# Designing a Two-Helix Binder for a Mussel Globin

The target is a globin domain-containing protein from Unionidae, the freshwater mussels.

Target sequence: MGCTGSKSVVISPGKQLYLYLSDEETKLVQESWEVLNDDLEEVGFLVFQRLLCMHEEVKKLFHIFLTQESSGEYVIDEGKLRTHARIVMEALGAAVECLDDSDQLTFILISAGQRHANYDVQSNMVQYMWPAVEGALADKLGDGLTNELKRVWGHVFDYIASKFAEGILASKKDTINTR

Starting binder, the first reference: DAEERYEEAIEEFEELVRMKKEVARRIKSSSSEEEKEVYKALRKRIIEQIFAIVFDLFIIIAPDQ

Modelled complex:
Amino acid sequence: MGCTGSKSVVISPGKQLYLYLSDEETKLVQESWEVLNDDLEEVGFLVFQRLLCMHEEVKKLFHIFLTQESSGEYVIDEGKLRTHARIVMEALGAAVECLDDSDQLTFILISAGQRHANYDVQSNMVQYMWPAVEGALADKLGDGLTNELKRVWGHVFDYIASKFAEGILASKKDTINTR
Amino acid sequence: DAEERYEEAIEEFEELVRMKKEVARRIKSSSSEEEKEVYKALRKRIIEQIFAIVFDLFIIIAPDQ
Repeated sequence: MGCTGSKSVVISPGKQLYLYLSDEETKLVQESWEVLNDDLEEVGFLVFQRLLCMHEEVKKLFHIFLTQESSGEYVIDEGKLRTHARIVMEALGAAVECLDDSDQLTFILISAGQRHANYDVQSNMVQYMWPAVEGALADKLGDGLTNELKRVWGHVFDYIASKFAEGILASKKDTINTR
Repeated sequence: DAEERYEEAIEEFEELVRMKKEVARRIKSSSSEEEKEVYKALRKRIIEQIFAIVFDLFIIIAPDQ
């Protein structure tokens, strides 16, 4: 049974390596995504609460969501967080829709990384998302979140993180080289 | 005014998401390979526009350097 479900290809000259999922693995990811997609605003809110709980340093990326309490301390406005979280989850959903078109997916992810390079976003922040999304999948699927499904989603997030990081590094390399 | 730009971008984003979902339904229901390819090309452009809006939204909300 092994992990031979993902195809490997010999690297062609001038081409990047691609993440290859079998048709069945792609279907597993896309079908489980549709379960989250039924209630995406609430799911997104819970995903981001988990993310911010596990990694408080991410809060600095959300300055316009800050509301000052009577104590003088700033906290994140929950309504604005819900809206933003849904937007990010819709973007993740769009990426999941592209799993059968690796060239488009790669282009989108590298571009996203390039645009985030100026905002102190680290490549590991995409990796922070997976445990939070896994939690939402566990809530919605229960026993349906099998070890195989976790493995396939993990590969998807590894790929997303890799290409996002590639975009960040490409932007920083261009800045250095263009002195 | 950054909040106003954010709200305007959200409205455009929501329209793109509705269009994406409709195009996805059309791809699934189409019996014509030529029609599917037209909708797939449209889906690709919509997804690129969605990511362009997401990036603009992120620039609006990100901390200044």

The structures and the effects on binding described here are all computed, so take them as reasonable guesses, not measured results.

## Along helix 2, from its middle to its end

Problem: Round 1 combines Phe51Ile + Ile61Ser, both on binder helix 2. Phe51 packs against the target's Ala91, Ala94 and Ile108. Ile61, near the helix end, packs against target Phe62, Ile64, Phe65 and His84, and its backbone hydrogen-bonds to His63. Does predicted binding survive the pair intact?

Solution: Yes, roughly intact, with no predicted gain, so the reference stays. Ile51 touches target Ala94, Ala95 and Ile108. Ser61 keeps Ile64 and the backbone bond to His63, and its side chain hydrogen-bonds to the backbone of target Leu61. Perhaps that new bond offsets the lost greasy contact.

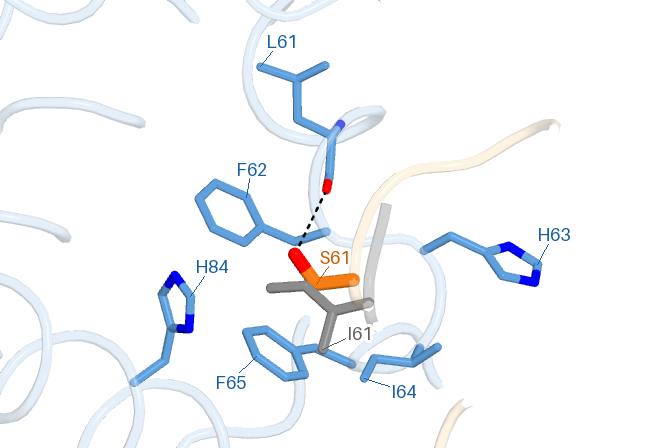
Close-up of Ile61Ser, with the old side chain gray, the new one orange, and target residues Leu61, Phe62, His63, Ile64, Phe65 and His84 blue. Only one of the repeated predictions is pictured each time, with dashes for its possible hydrogen bonds; the discussion ignores those that don't recur across predictions.

Problem: Round 2 tries Ile47Tyr + Phe51Ile + Ile59Glu on helix 2. Ile47 packs on target Ala94 and Cys98, Phe51 on Ala91, Ala94 and Ile108, and Ile59 on Tyr119. Does this trio make the binder bind the target better?

Solution: Yes, predicted binding goes up, and this design becomes the reference. Tyr47 adds target Glu97 to its contacts, Ile51 sits on Ala94, Ala95 and Ile108, and Glu59 reaches His116 as well as Tyr119. A charged side chain plausibly suits those polar neighbors better than isoleucine, but the round cannot divide the credit.

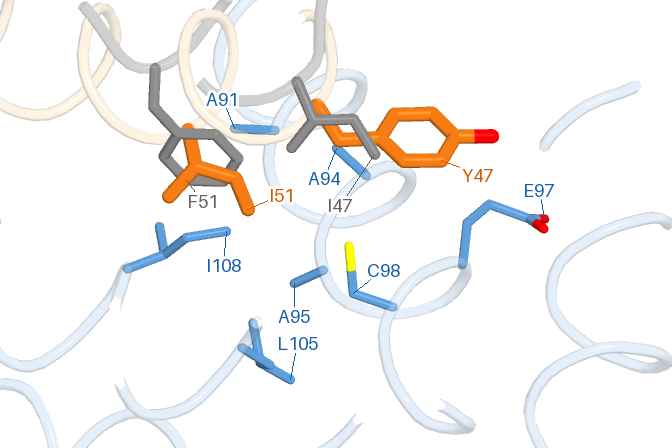
Close-up of Phe51Ile and Ile47Tyr with target residues Ala91, Ala94, Ala95, Glu97, Cys98, Leu105 and Ile108.

Problem: Round 3 pairs Ile10Val on helix 1 with Glu48Phe on helix 2. Ile10 packs on target Thr83, and Glu48 lies against Ile108. Does the pair strengthen or weaken the predicted complex?

Solution: It strengthens it, and the pair is carried forward. Val10 now meets target Ile87, while Phe48 covers Cys98, Gln104, Leu105 and Ile108. The likely reason is that a large hydrophobic ring suits this mostly greasy patch better than a charge, though Ile10Val may contribute.

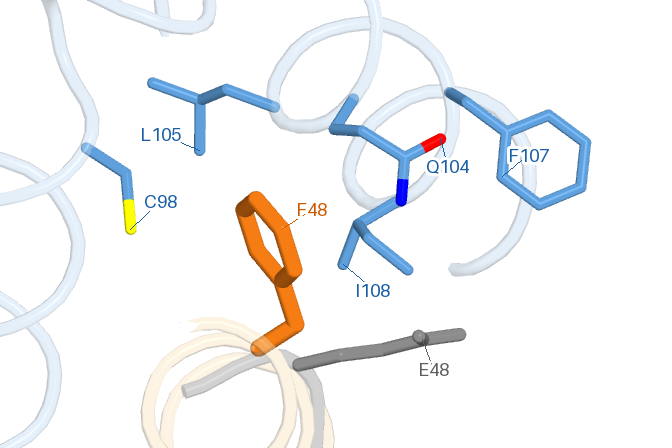
Close-up of Glu48Phe with target residues Cys98, Gln104, Leu105, Phe107 and Ile108.

## Charges on helix 1, aromatics on helix 2

Problem: Round 4 makes two side chains smaller, Lys20Gly + Phe48Ala. Lys20, on helix 1, forms a salt bridge with target Glu90. Phe48 packs on Cys98, Gln104, Leu105 and Ile108. Does predicted binding survive intact?

Solution: No, it weakens, and the reference stays. Gly20 has no steady target contact, and Ala48 keeps only Ile108. Losing a charge pair and a large hydrophobic surface together probably explains the drop, though not how much each matters.

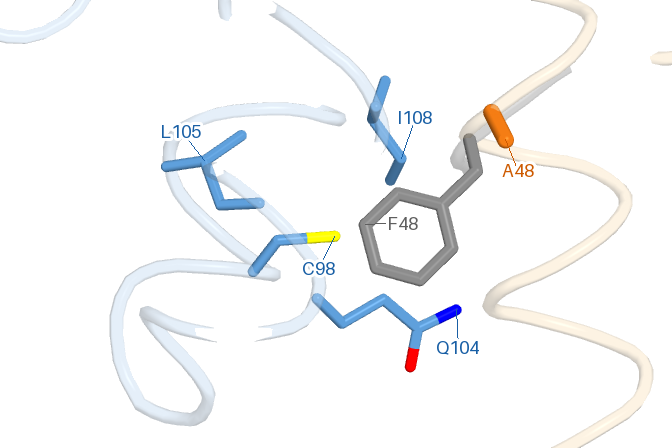
Close-up of Phe48Ala with target residues Cys98, Gln104, Leu105 and Ile108.

Problem: Round 5 is a single substitution on helix 1, Glu14Leu. Glu14 forms a salt bridge with target Arg86. Does the change make the binder bind the target better?

Solution: No, predicted binding stays about the same, and the reference is unchanged. Leu14 finds no steady contact in place of the salt bridge. This suggests that the bridge from position 14 adds little here.

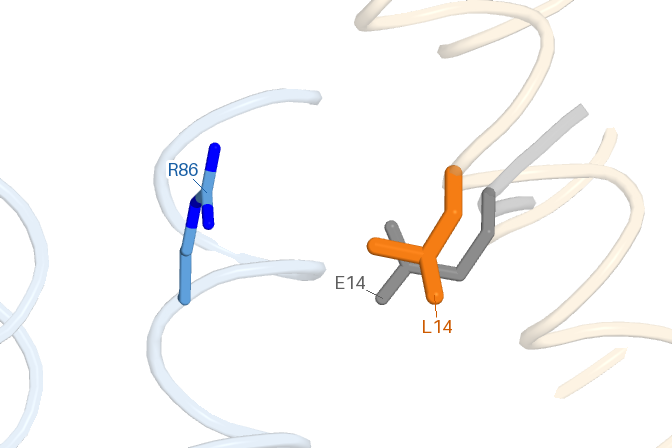
Close-up of Glu14Leu with target residue Arg86.

Problem: Round 6 swaps one aromatic for a larger one on helix 2, Phe55Trp. Phe55 packs on target Leu109, Ala112 and Phe164, and its backbone hydrogen-bonds to His116. Does the swap strengthen or weaken the predicted complex?

Solution: It does neither, so the reference stays. Trp55 keeps Ala112, Phe164 and the backbone bond, trading Leu109 for Val126. Both residues are large, hydrophobic aromatics, which may be why the site accepts either.

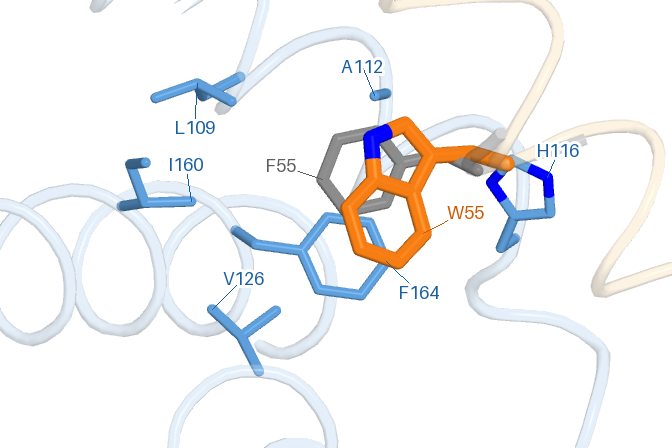
Close-up of Phe55Trp with target residues Leu109, Ala112, His116, Val126, Ile160 and Phe164.

## Across both helices

Problem: Round 7 joins Val10Phe on helix 1 to Tyr47Phe on helix 2. Val10 packs on target Ile87, and Tyr47 on Ala94, Glu97 and Cys98. Does predicted binding survive the pair intact?

Solution: No, it weakens, and the reference holds. Phe10 gains target Thr83 and Phe47 keeps all three of Tyr47's neighbors, while the binder's Tyr6 loses its packing on His84. The listed contacts do not clearly explain the result. Losing tyrosine's polar hydroxyl or adding bulk at position 10 could each be at fault.

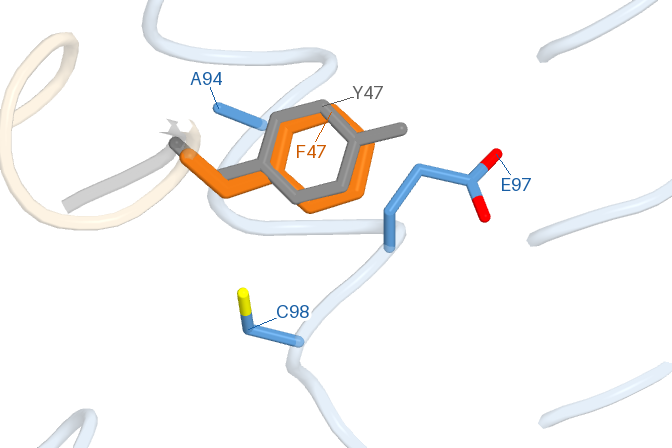
Close-up of Tyr47Phe with target residues Ala94, Glu97 and Cys98.

Problem: Round 8 reshapes two hydrophobic positions on helix 2, Ile51Leu + Ile61Phe. Ile51 packs on target Ala94 and Ala95, and the binder's Ile61 on the target's Leu61 and Ile64. Does the pair make the binder bind the target better?

Solution: No, it is predicted to bind worse, and the reference stays. Yet Leu51 touches Ala91, Ala95 and Ile108, and Phe61 adds Phe65 and His84 to its earlier partners. More contacts do not bring a better prediction here, and the contacts do not say why.

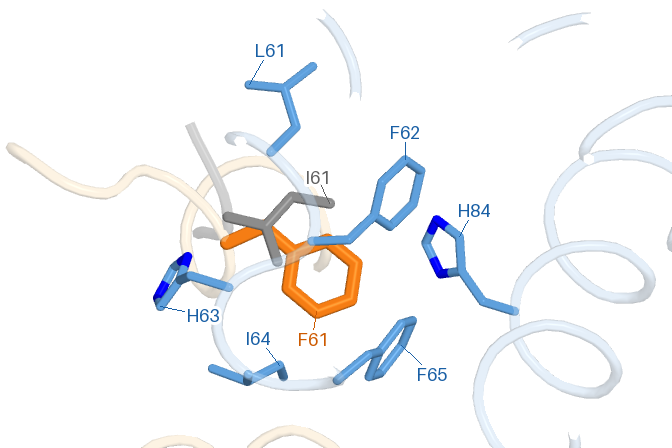
Close-up of Ile61Phe with target residues Leu61, Phe62, His63, Ile64, Phe65 and His84.

Problem: Round 9 tests Phe58Asn alone, near the end of helix 2. Phe58 has no steady target contact in the reference. Does the substitution strengthen or weaken the predicted complex?

Solution: It strengthens it, and Asn58 joins the reference. Its side chain hydrogen-bonds to target His84. A polar side chain probably serves better here than an aromatic ring without a partner. As the only substitution, it earns the predicted gain.

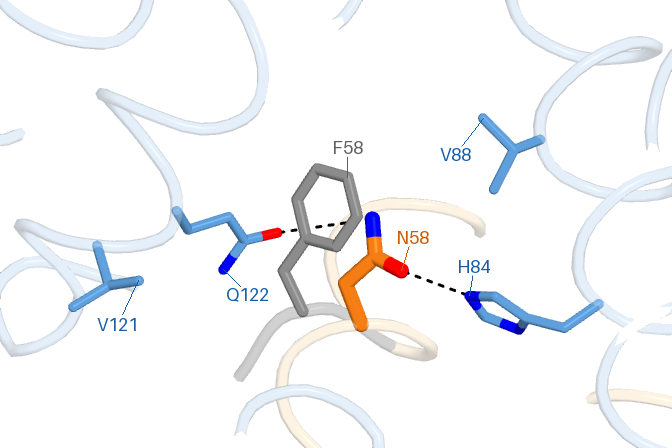
Close-up of Phe58Asn with target residues His84, Val88, Val121 and Gln122.

## Position 55, the Tyr6 pocket and the tail

Problem: Round 10 combines Phe55His on helix 2 with Pro63Ile in the tail after it. Phe55 packs on target Leu109, Ala112 and Phe164, with a backbone hydrogen bond to His116. Pro63 packs on the target's His63. Does predicted binding survive intact?

Solution: No, it weakens, and the reference stays. His55 packs on Ala112, Arg115 and His116, and its side chain hydrogen-bonds to the backbone of Ala112. Ile63 has no steady contact, and the binder's Glu59 loses His116. The more polar histidine may suit the greasy site poorly, but the tail change could share the blame.

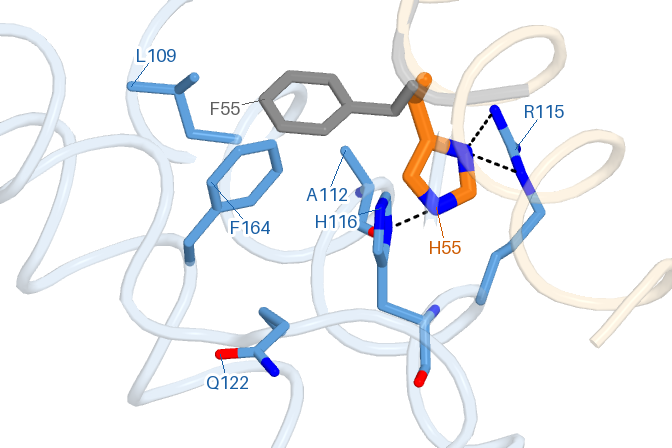
Close-up of Phe55His with target residues Leu109, Ala112, Arg115, His116, Gln122 and Phe164.

Problem: Round 11 applies Tyr6Phe + Tyr47Met + Ile61Ser. On helix 1, Tyr6 packs on target Ile64, Phe65 and His84 and hydrogen-bonds to His84. Tyr47 packs on Ala94, Glu97 and Cys98. Ile61 packs on target Leu61, Phe62, Ile64, Phe65 and His84, with backbone bonds to His63 and Ile64. Does the trio make the binder bind the target better?

Solution: No, it is predicted to bind far worse, and the reference stays. Phe6 loses His84 entirely, Met47 keeps its three neighbors, and Ser61 packs only on Ile64 while keeping a backbone bond to His63. Losing both a polar link and hydrophobic cover is a likely cause, but the three changes cannot be separated.

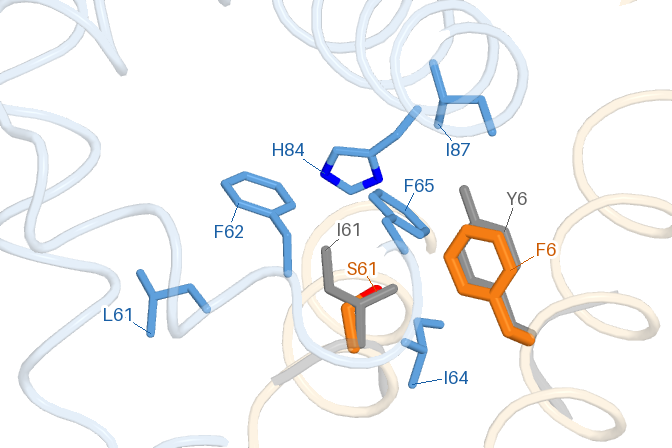
Close-up of Ile61Ser and Tyr6Phe with target residues Leu61, Phe62, Ile64, Phe65, His84 and Ile87.

Problem: Round 12 changes only the tail, Pro63Met. Pro63 packs on the target's His63. Does this strengthen or weaken the predicted complex?

Solution: It does neither, and the reference is kept. Met63 makes only light contact with target His63 and Ile64. The tail seems to tolerate either side chain.

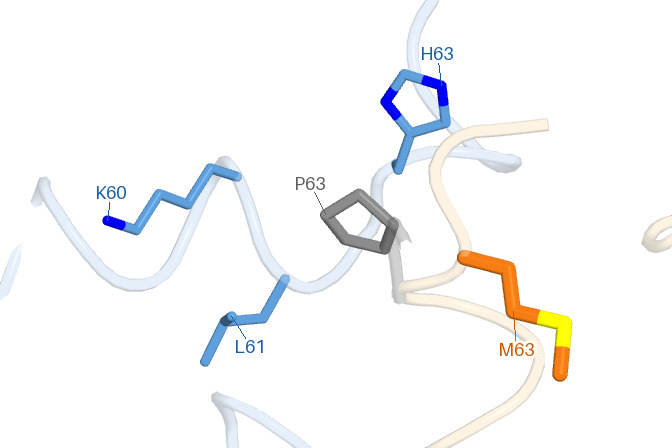
Close-up of Pro63Met with target residues Lys60, Leu61 and His63.

## From the start of helix 1 to the tail

Problem: Round 13 brings Ala2Ile + Lys44Tyr + Ile51Met. Ala2, on helix 1, only grazes target Ile64. Lys44, on helix 2, packs on Cys98 and forms salt bridges with Asp100 and Asp101. Ile51 packs on Ala94, Ala95 and Ile108. Does predicted binding survive intact?

Solution: No, it weakens, and the reference stays. Ile2 packs more firmly on Ile64, Tyr44 touches Cys98, Asp101 and Gln104, and Met51 adds Ala91. Tyrosine cannot replace lysine's positive charge beside two aspartates, which may outweigh the added packing.

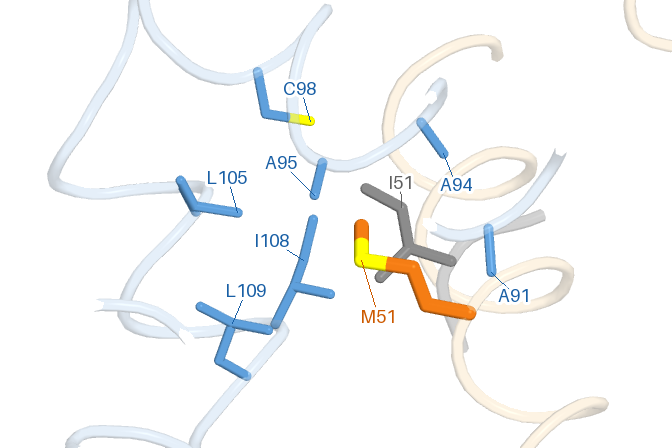
Close-up of Ile51Met with target residues Ala91, Ala94, Ala95, Cys98, Leu105, Ile108 and Leu109.

Problem: Round 14 tries Tyr6Glu + Ile51Phe + Phe55Met. Tyr6 packs on target Ile64, Phe65 and His84 and hydrogen-bonds to His84. Ile51 packs on Ala94, Ala95 and Ile108. Phe55 packs on Leu109, Ala112 and Phe164, with its backbone bond to His116. Does the trio make the binder bind the target better?

Solution: No, predicted binding is far worse, and the reference stays. Glu6 has no steady contact. Phe51 spreads over Ala91, Ala95, Ile108, Leu109 and Ala112, while Met55 touches Ala112, His116 and Phe164 and keeps the backbone bond. A charged side chain probably fits poorly against Ile64 and Phe65, though the other two changes may also cost something.

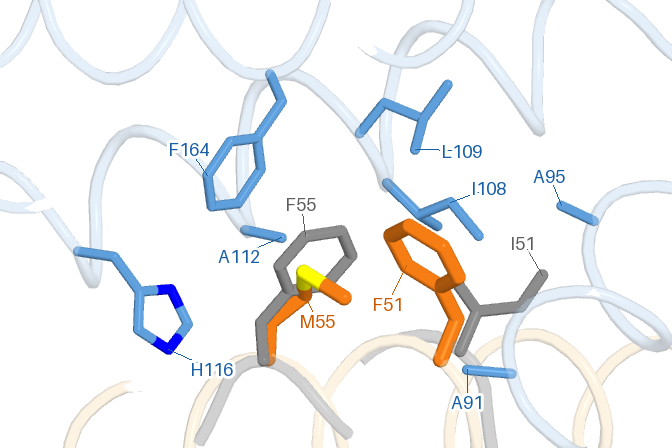
Close-up of Ile51Phe and Phe55Met with target residues Ala91, Ala95, Ile108, Leu109, Ala112, His116 and Phe164.

Problem: Round 15 combines Phe13Glu on helix 1 with Ile61Ala and Pro63Met at the far end of the binder. Phe13 packs on target Ile87 and Glu90. Ile61 packs on target Leu61, Phe62, Ile64, Phe65 and His84, with backbone bonds to His63 and Ile64. Pro63 packs on His63. Does the trio strengthen or weaken the predicted complex?

Solution: It strengthens it, and all three substitutions enter the reference. Glu13 keeps Ile87 and forms a salt bridge with Arg86, as the binder's Glu14 gives up its own. Ala61 keeps both backbone bonds, Ile64 and Phe65, and Met63 now packs on Tyr119. Replacing a ring beside Glu90 with a partner for Arg86 may help, but the credit remains shared.

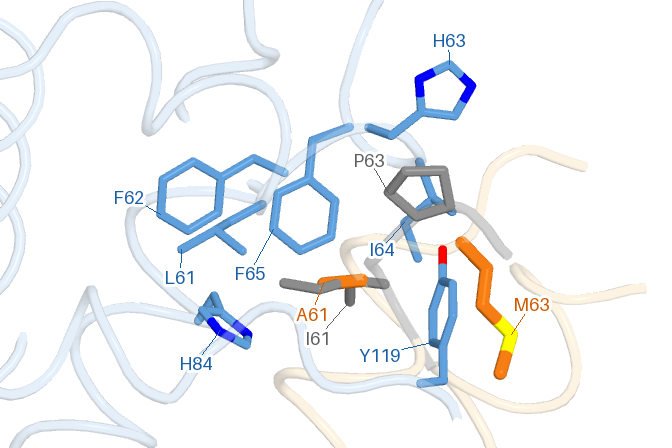
Close-up of Ile61Ala and Pro63Met with target residues Leu61, Phe62, His63, Ile64, Phe65, His84 and Tyr119.

Problem: Round 16 pairs Arg45Glu on helix 2 with Asp64Pro in the tail. Arg45 has no steady target contact. Asp64 packs on and hydrogen-bonds to target His63. Does predicted binding survive intact?

Solution: Yes, about intact but no better, so the reference stays. Glu45 also lacks a steady contact, and Pro64 only brushes His63. The backbone of binder Met63 gains a hydrogen bond to His63, which may make up for the loss.

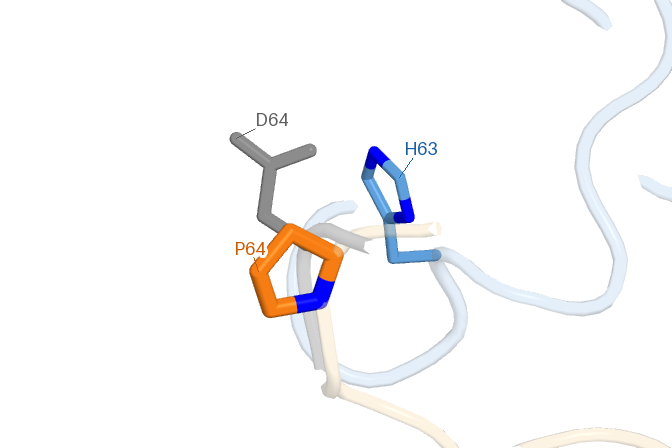
Close-up of Asp64Pro with target residue His63.

## The whole interface

The overall best is the reference set in round 15, predicted to bind far better than the starting design.

Final binder: DAEERYEEAVEEEEELVRMKKEVARRIKSSSSEEEKEVYKALRKRIYFQIIAIVFDLNEIAAMDQ

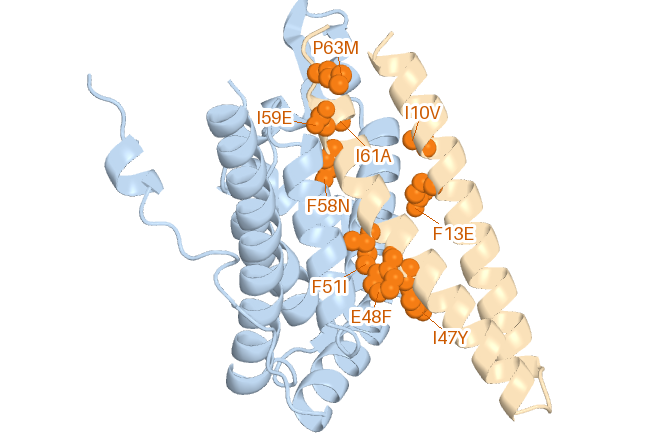
The whole final complex, with the target pale blue, the binder pale orange, and side chains that differ from the start shown as orange spheres.

The predictions favor a helix 2 that is hydrophobic along its middle. Position 48 wants a large hydrophobic side chain over Cys98, Leu105 and Ile108. Position 55 suits Phe or Trp, while His and Met appear only in weaker combinations. At position 51, Ile serves well beside Ala94 and Ala95. Leu, Met and Phe all touch more of the target there, but only in rounds that lose, so their own effect is unproven. Tyr is the safest choice at 47, with the same caution.

Polar partners matter around this core. Asn58, tested alone, is the clearest gain. Tyr6 combines packing with a hydrogen bond to His84, and both rounds that replace it fare far worse. Lys20 and Lys44 face target acids, so keep their positive charge, and Glu13 can pair with Arg86. At 61, Ala is enough in the best design, and larger is not reliably better.

Avoid placing a charge against Ile64 and Phe65, shrinking Phe48, or judging a substitution by its number of contacts. Positions 14, 45, 63 and 64 look more forgiving, although Ile63 appears only in a losing pair.